Researcher: The surface this nanobody covers is mostly helical, mixing nonpolar and charged side chains, and belongs to a pectinesterase inhibitor domain-containing protein from Gossypium.

Target: MASPIYNFHFPLALLAMAATAFIHPALSDGSTQQLIDKICRSVEEYAFCSNTFNQNIKGSSANITALTQITVEQALNNATNTHSFIVGLLCNTTDPAEKNALTTCENAYRLVTSNFNEATMHFFEGDYGSMLDSERRSPRAQESCITIFSTPPTPPNPVADRNRQMRILIAMAVVTGMELTSKLS

Starting binder: EVQLVESGGGLVQPGGSLRLSCAASGFEFRFHHMAWYRQAPGKGRELVAGIAYDGDIDYADSVKGRFTISRDNAKNTLYLQMNSLRPEDTAVYYCAAWHVGRGRWTTDADYWGQGTLVTVSS

A model of the two together, with the target as the first chain:
Amino acid sequence: MASPIYNFHFPLALLAMAATAFIHPALSDGSTQQLIDKICRSVEEYAFCSNTFNQNIKGSSANITALTQITVEQALNNATNTHSFIVGLLCNTTDPAEKNALTTCENAYRLVTSNFNEATMHFFEGDYGSMLDSERRSPRAQESCITIFSTPPTPPNPVADRNRQMRILIAMAVVTGMELTSKLS
Amino acid sequence: EVQLVESGGGLVQPGGSLRLSCAASGFEFRFHHMAWYRQAPGKGRELVAGIAYDGDIDYADSVKGRFTISRDNAKNTLYLQMNSLRPEDTAVYYCAAWHVGRGRWTTDADYWGQGTLVTVSS
């Protein structure tokens, strides 16, 4: 088989069988996939990026506006969830180094959440320039939470995976928003 | 394949000028933070200047007023104009790139060039 495309690669039972009728069971059409590929080649983890888009596309195609909507909604949901998680941890944290790191992260995620609330609002207003401006502030807003866990006294990092996902979602939103705004000008 | 290729290094007298270039390929240049680092013999790598994907600029204190970082997204090229060079500027200069979501100016850049040597001596 011919090239099953994979890594991007797909399934397996497939095999050999069924012919042309079952070419891309979980993926959207070719032009949508080319756009996803362009965006996801520009972020830290291609697979996370590609899966996020493909899991949230409705139907067989999505244009840049639909992909942008996915990015702002997924980033806002992740930031909101992680902020709530950190607040919950702070309620039960007594170690000073851990408390300082979690307080730093709480402040960072409050800003990221605020930025994506604004970006989501601007997206639905059709003001994609202001949407992008709000998104672009978010990498720096998150930065202190990323670095605090590698700064002495280096406390345990309970948000490592959440920080990883958040920074990829922020990058997806910024890259996709830049593609959207460049096509509209 | 991602490549960052530096050029423009050389031997120059104190007080002189050089312009470094870093040609980038294999990734979407406009979506990356870019920076120049340098490493003098026997020392660690240090940030010289960085320019974010959105144009925000940072300089090391030791080079403020003498060096100017810039980028041309249409040409996928990063620049460093170095004026009033001093012997302590002697180092290998490296181009570095980070994906837009990464923290800026860490020694753990996503991509590094091979470097270009700048020697400042009389």
């Amino acid at each position: 088989m011919a090239s099953p495309i994979y890594n991007f690669h797909f399934p397996l039972a497939l095999l050999a069988m069924a012919a042309t009728a079952f070419i891309h069971p979980a993926l959207s059409d070719g032009s949508t996939q080319q756009l996803i590929d362009k965006i996801c080649r520009s972020v830290e983890e291609y697979a996370f990026c590609s899966n996020t888009f493909n899991q949230n596309i409705k139907g067989s195609s999505a244009n840049i506006t639909a992909l942008t909507q996915i990015t702002v909604e997924q980033a806002l949901n992740n930031a909101t969830n992680t902020h709530s998680f950190i607040v919950g941890l702070l309620c039960n944290t007594t170690d000073p180094a851990e408390k300082n790191a979690l307080t730093t992260c709480e402040n960072a995620y409050r800003l990221v959440t605020s930025n994506f609330n604004e970006a989501t609002m601007h997206f639905f207003e059709g003001d994609y320039g202001s949407m992008l401006d709000s998104e672009r502030r978010s990498p720096r807003a998150q930065e202190s939470c990323i670095t605090i866990f590698s700064t002495p006294p280096t406390p345990p990092n309970p948000v490592a995976d959440r920080n990883r996902q958040m920074r990829i979602l922020i990058a997806m939103a910024v890259v996709t928003g830049m593609e959207l705004t460049s096509k509209l000008s | 394949e991602v490549q960052l290729v530096e050029s423009g290094g050389g031997l120059v007298q104190p007080g002189g000028s050089l312009r470094l270039s870093c040609a980038a390929s294999g990734f979407e240049f406009r979506f990356h933070h870019m920076a120049w680092y340098r490493q003098a013999p026997g020392k660690g790598r240090e940030l010289v200047a960085g320019i974010a994907y959105d144009g925000d600029i940072d300089y090391a204190d030791s080079v403020k007023g003498r060096f100017t970082i810039s980028r041309d997204n249409a040409k996928n090229t990063l620049y460093l104009q170095m004026n009033s060079l001093r012997p302590e500027d002697t180092a290998v200069y490296y181009c570095a790139a980070w994906h837009v979501g990464r923290g800026r100016w860490t020694t753990d850049a996503d991509y590094w060039g091979q470097g270009t040597l700048v020697t400042v001596s009389s």

Modeller: All structures and binding outcomes here are computed, not measured. Numbering runs sequentially along each chain, with no antibody scheme. Each step is compared with the reference, the best design so far.

Researcher: The first step is E28D+G103R. Binder Glu28 in CDR1 grazes target Ser42, and Gly103 in CDR3 grazes target Glu143. Is the change neutral for binding?

Modeller: Yes, it is predicted neutral, so the reference stays. Arg103 meets target Thr147 and forms a salt bridge with Glu143, while Asp28 nears the target's similarly charged Glu179. The effects may cancel.

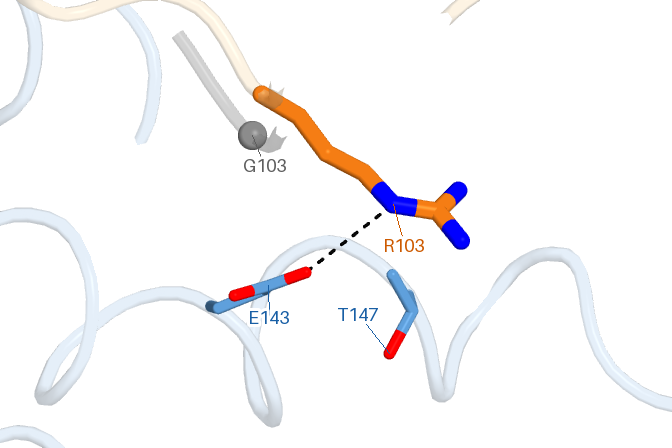
G103R beside target Glu143 and Thr147, with the old residue gray, the new orange and the target blue. The close-ups each come from a single predicted structure, whose polar contacts are dashed; the discussion ignores those that don't recur across predictions.

Researcher: E28D+H99Y also replaces binder His99, which rests against target loop residues Val43 and Glu44. Would it bind more weakly or more strongly?

Modeller: Far more weakly, the prediction says. No reliable pose emerges, and this pair alone cannot show which edit is responsible.

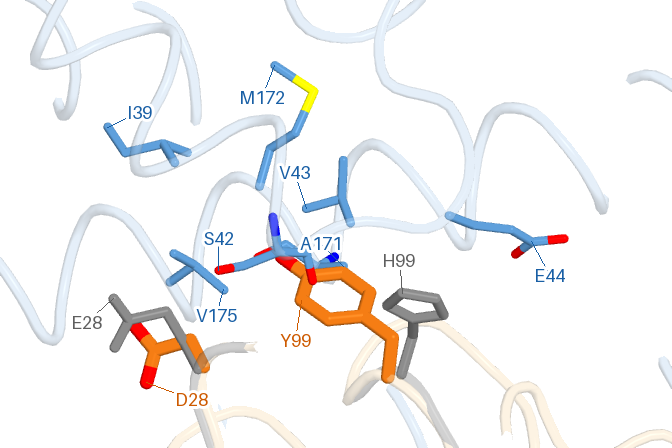
E28D+H99Y laid onto the reference pose, near target Ser42, Val43 and Glu44.

Researcher: Is H99Y alone, changing that same loop contact, worse than the reference?

Modeller: Yes, predicted binding is far worse. Tyrosine suffices for the loss in this background, though without a dependable pose the cause is unclear.

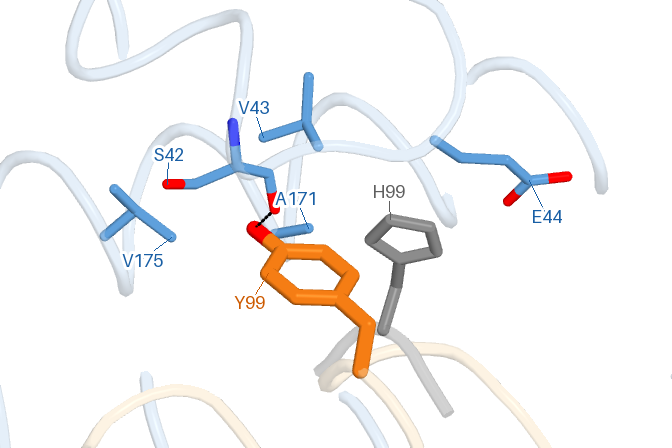
H99Y near target Ser42, Val43 and Glu44.

Researcher: Binder Arg30 forms a salt bridge with target Glu179 but sits near positive Lys38. Is R30H likely to gain or lose affinity?

Modeller: It is expected to lose affinity. His30 lies against target Met178, and binder Phe31 leaves target Ser42. Shorter, mostly neutral histidine probably cannot replace the charge pair.

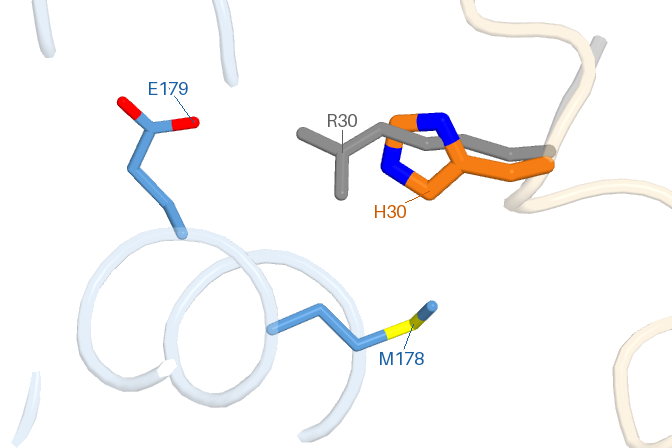
R30H beside target Met178 and Glu179.

Researcher: Binder Gly101 lightly brushes target Pro139, Arg167 and Ala171. Would G101M strengthen the grip?

Modeller: No, the modelled grip weakens greatly, with no trustworthy pose. Perhaps a side chain has no room there, or the loop needs glycine's flexibility.

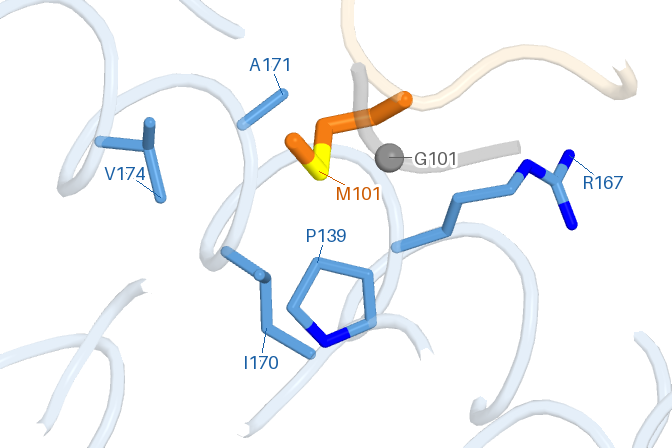
G101M near target Pro139, Arg167 and Ala171.

Researcher: Binder Phe31 covers target Ser42, Val175 and Met178, while binder Met34 makes no lasting contact. What would you anticipate from F31L+M34I?

Modeller: Essentially no predicted change, so neither edit is kept. Leu31 retains Val175 and Met178, which may suffice. The binder also loses Arg30's salt bridge and His99's contact with target Glu44, so contacts don't fully explain the tie.

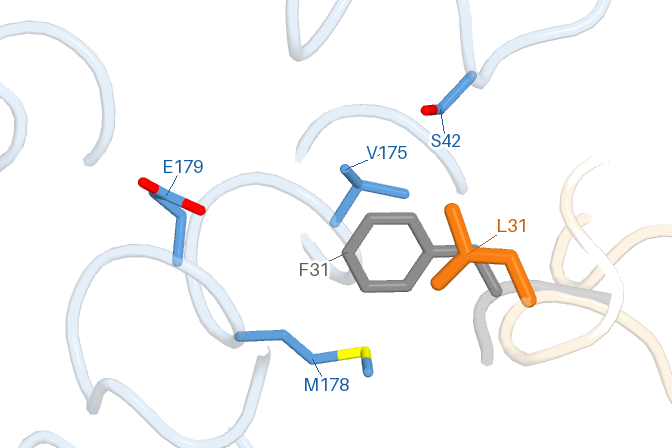
F31L beside target Ser42, Val175 and Met178.

Researcher: Is G103V, at the binder glycine skimming target Glu143, a neutral change?

Modeller: No, it is predicted to be beneficial and becomes the reference. Val103 nestles against target Glu143, Ile146 and Thr147, and binder Arg102 reaches target Glu44. Valine plausibly covers surface that glycine leaves bare.

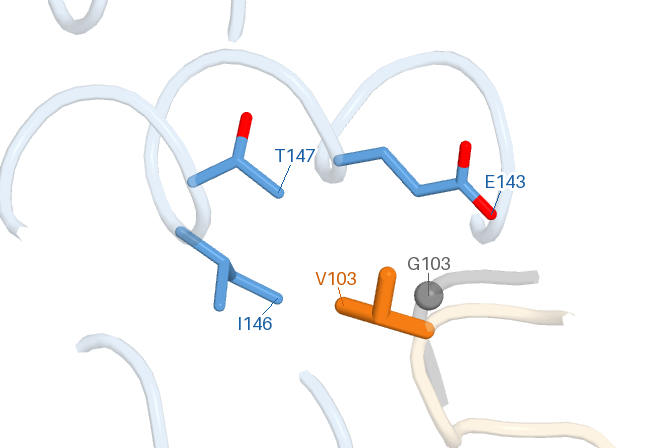
G103V beside target Glu143, Ile146 and Thr147.

Researcher: R30L+R102H replaces the binder arginines touching target Glu179 and Glu44, respectively. Weaker or stronger?

Modeller: Weaker, by the prediction. His102 hydrogen-bonds to Glu44 and touches target Arg167, while Leu30 trades the salt bridge for contact with target Met178. That echoes R30H, though either edit could contribute.

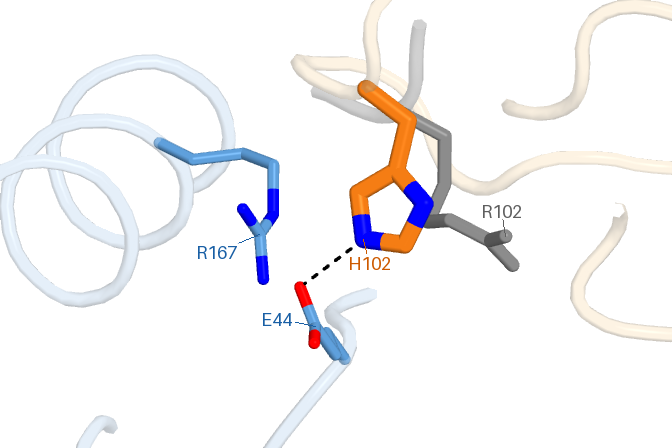
R102H beside target Glu44 and Arg167.

Researcher: Binder Phe31 now touches target Ser42, Val175, Met178 and Glu179, and binder His99 spans Ser42 through Glu44. Is F31Y+H99S worse than the reference?

Modeller: Yes, it is computed to be worse. Tyr31 adds a hydrogen bond to Glu179, but Ser99 scarcely reaches the target loop. Lost coverage may outweigh the new bond, although neither edit is isolated.

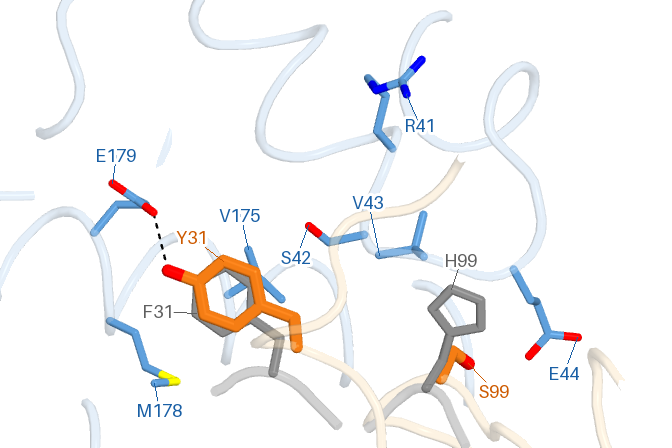
F31Y+H99S near target Ser42, Val43, Glu44 and Glu179.

Researcher: Assess H99Y with Val103 present, replacing the histidine along those three target loop residues. Does it gain or lose affinity?

Modeller: It gains predicted affinity and is carried forward. Tyr99 covers the same residues, and binder Arg102 gains a salt bridge with target Glu44. Only Val103 distinguishes this from the earlier H99Y variant, so it may steady CDR3 in a shape that accommodates tyrosine.

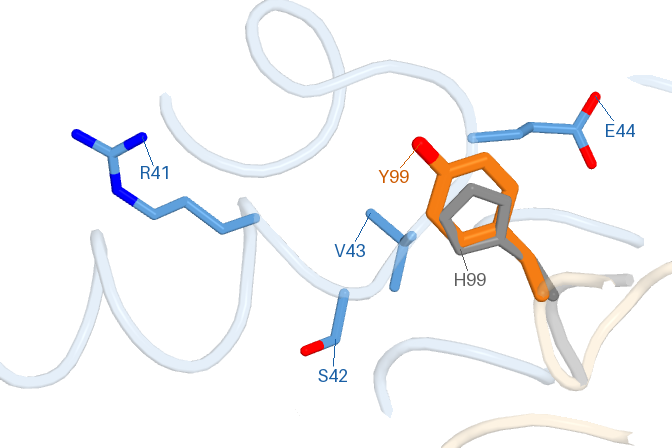
H99Y beside target Arg41, Ser42, Val43 and Glu44.

Researcher: Binder Tyr53 in CDR2 leans on target Arg136, Val174 and Met178, and Val103 on target Glu143 and Ile146. Would Y53W+V103W strengthen the grip?

Modeller: Yes, modelled binding strengthens, making this the reference. Trp53 adds target Leu132, and Trp103 lies across target Pro139, Arg140 and Glu143. Binder Asp54 gains a salt bridge with Arg136 and binder Thr106 a hydrogen bond with Glu143, while binder Asp56 loses its bridge to Arg140. The broad rings probably bury more surface, but their contributions cannot be separated.

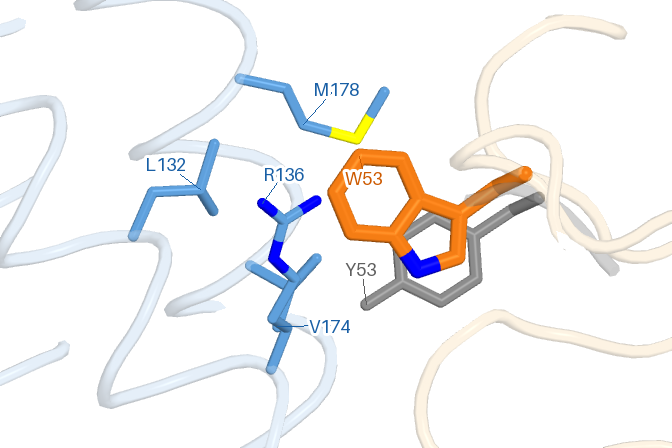
Y53W beside target Leu132, Arg136, Val174 and Met178.

Researcher: Binder Arg30 still pairs with target Glu179. What would you anticipate from R30Y?

Modeller: A steep predicted decline, leaving the pose uncertain. Like histidine and leucine, tyrosine presumably cannot stand in for the positive charge.

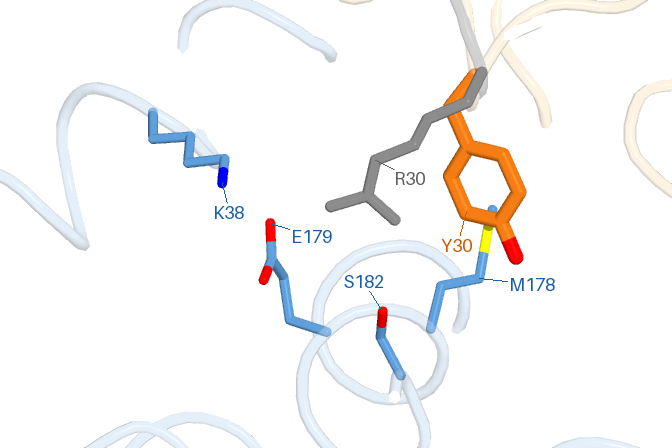
R30Y laid onto the reference pose, near target Lys38, Met178 and Glu179.

Researcher: Is W103K neutral, replacing the binder's ring over target Pro139, Arg140 and Glu143?

Modeller: No, it is predicted to be highly detrimental. The binder docks differently, with Lys103 against target Ser42 and Val43 and a backbone hydrogen bond to Ser42. That suggests the ring helps anchor the reference pose.

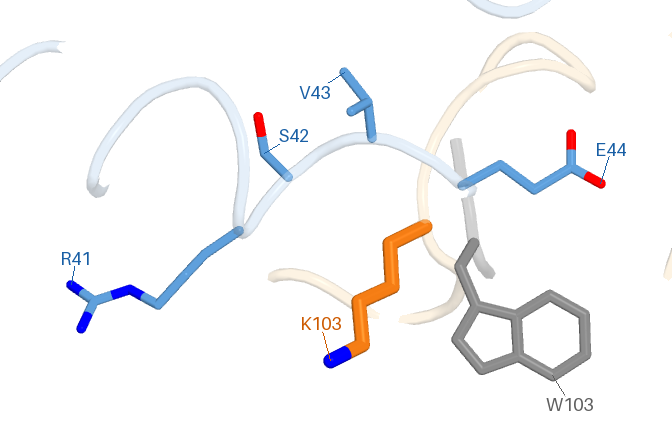
W103K near target Ser42 and Val43, with the old binder laid onto the new pose.

Researcher: R102K+W103G removes that ring and changes binder Arg102, which pairs with target Glu44 and presses against positive Arg167. Weaker or stronger?

Modeller: Much weaker in the prediction, with no settled pose. Losing the ring is a plausible cause, but lysine's effect is unresolved.

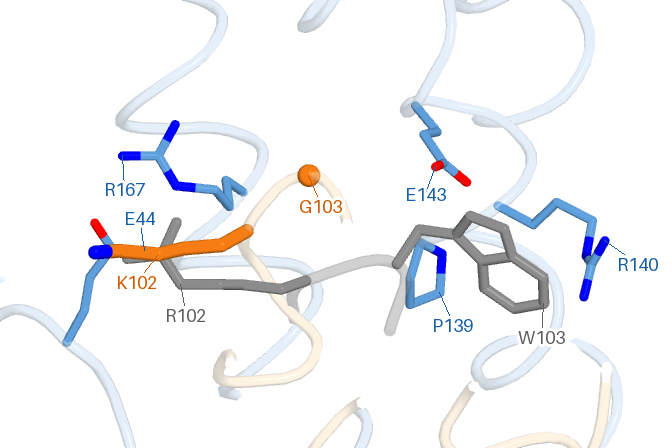
R102K+W103G near target Glu44, Pro139, Glu143 and Arg167.

Researcher: Binder Trp53 covers target Leu132, Arg136, Val174 and Met178, and its neighbour Asp54 pairs with Arg136. Is W53F+D54E worse at binding?

Modeller: Yes, predicted binding is worse. Phe53 keeps only Val174 and Met178, and Glu54 touches Arg136 without the salt bridge. Either the smaller ring or the longer acid could be responsible.

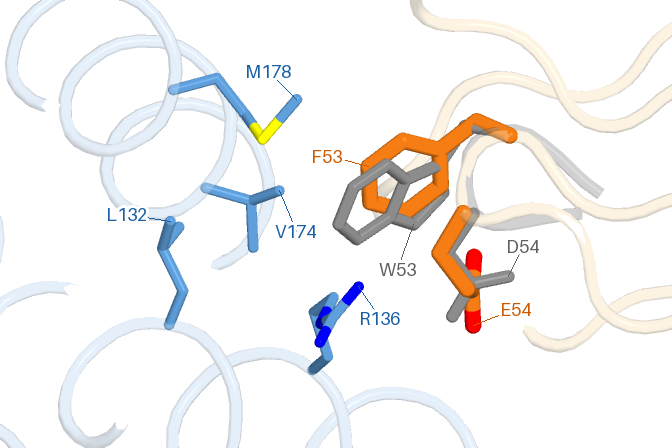
W53F+D54E beside target Leu132, Arg136, Val174 and Met178.

Researcher: Which design is best overall?

Modeller: The one carrying Y53W+H99Y+G103W, predicted to bind far better than the start, with a confidently modelled interface.

Final binder: EVQLVESGGGLVQPGGSLRLSCAASGFEFRFHHMAWYRQAPGKGRELVAGIAWDGDIDYADSVKGRFTISRDNAKNTLYLQMNSLRPEDTAVYYCAAWYVGRWRWTTDADYWGQGTLVTVSS

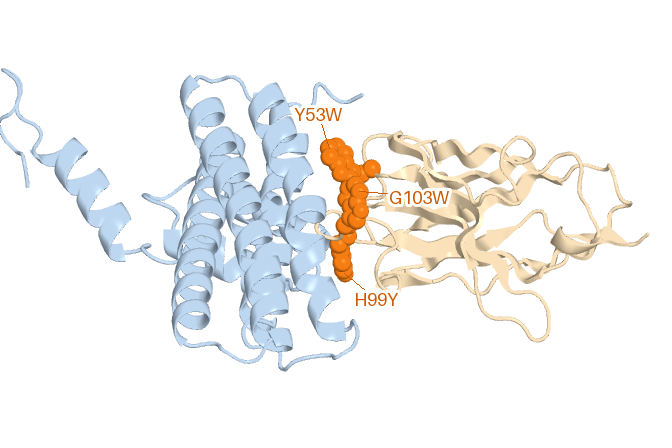
The final complex, with the target pale blue, the binder pale orange and side chains that differ from the start as orange spheres.

Researcher: What does this target want from a binder?

Modeller: The predictions favor broad rings: binder Trp53 across target Leu132, Val174 and Met178, together with Trp103 over target Pro139, Arg140 and Glu143. Binder Tyr99 suits the target's Ser42 to Glu44 loop when position 103 holds valine or tryptophan. Nonpolar binder residues at 31 and 100 cover the target helix from Ala171 to Met178. Around these, binder Arg30, Asp54 and Arg102 pair with target Glu179, Arg136 and Glu44, respectively.

They disfavor replacing binder Arg30, putting methionine's bulk at 101, placing lysine at 103, or combining Tyr99 with Gly103. Smaller side chains at 53 and 99 also look unfavorable, though that evidence comes only from paired edits.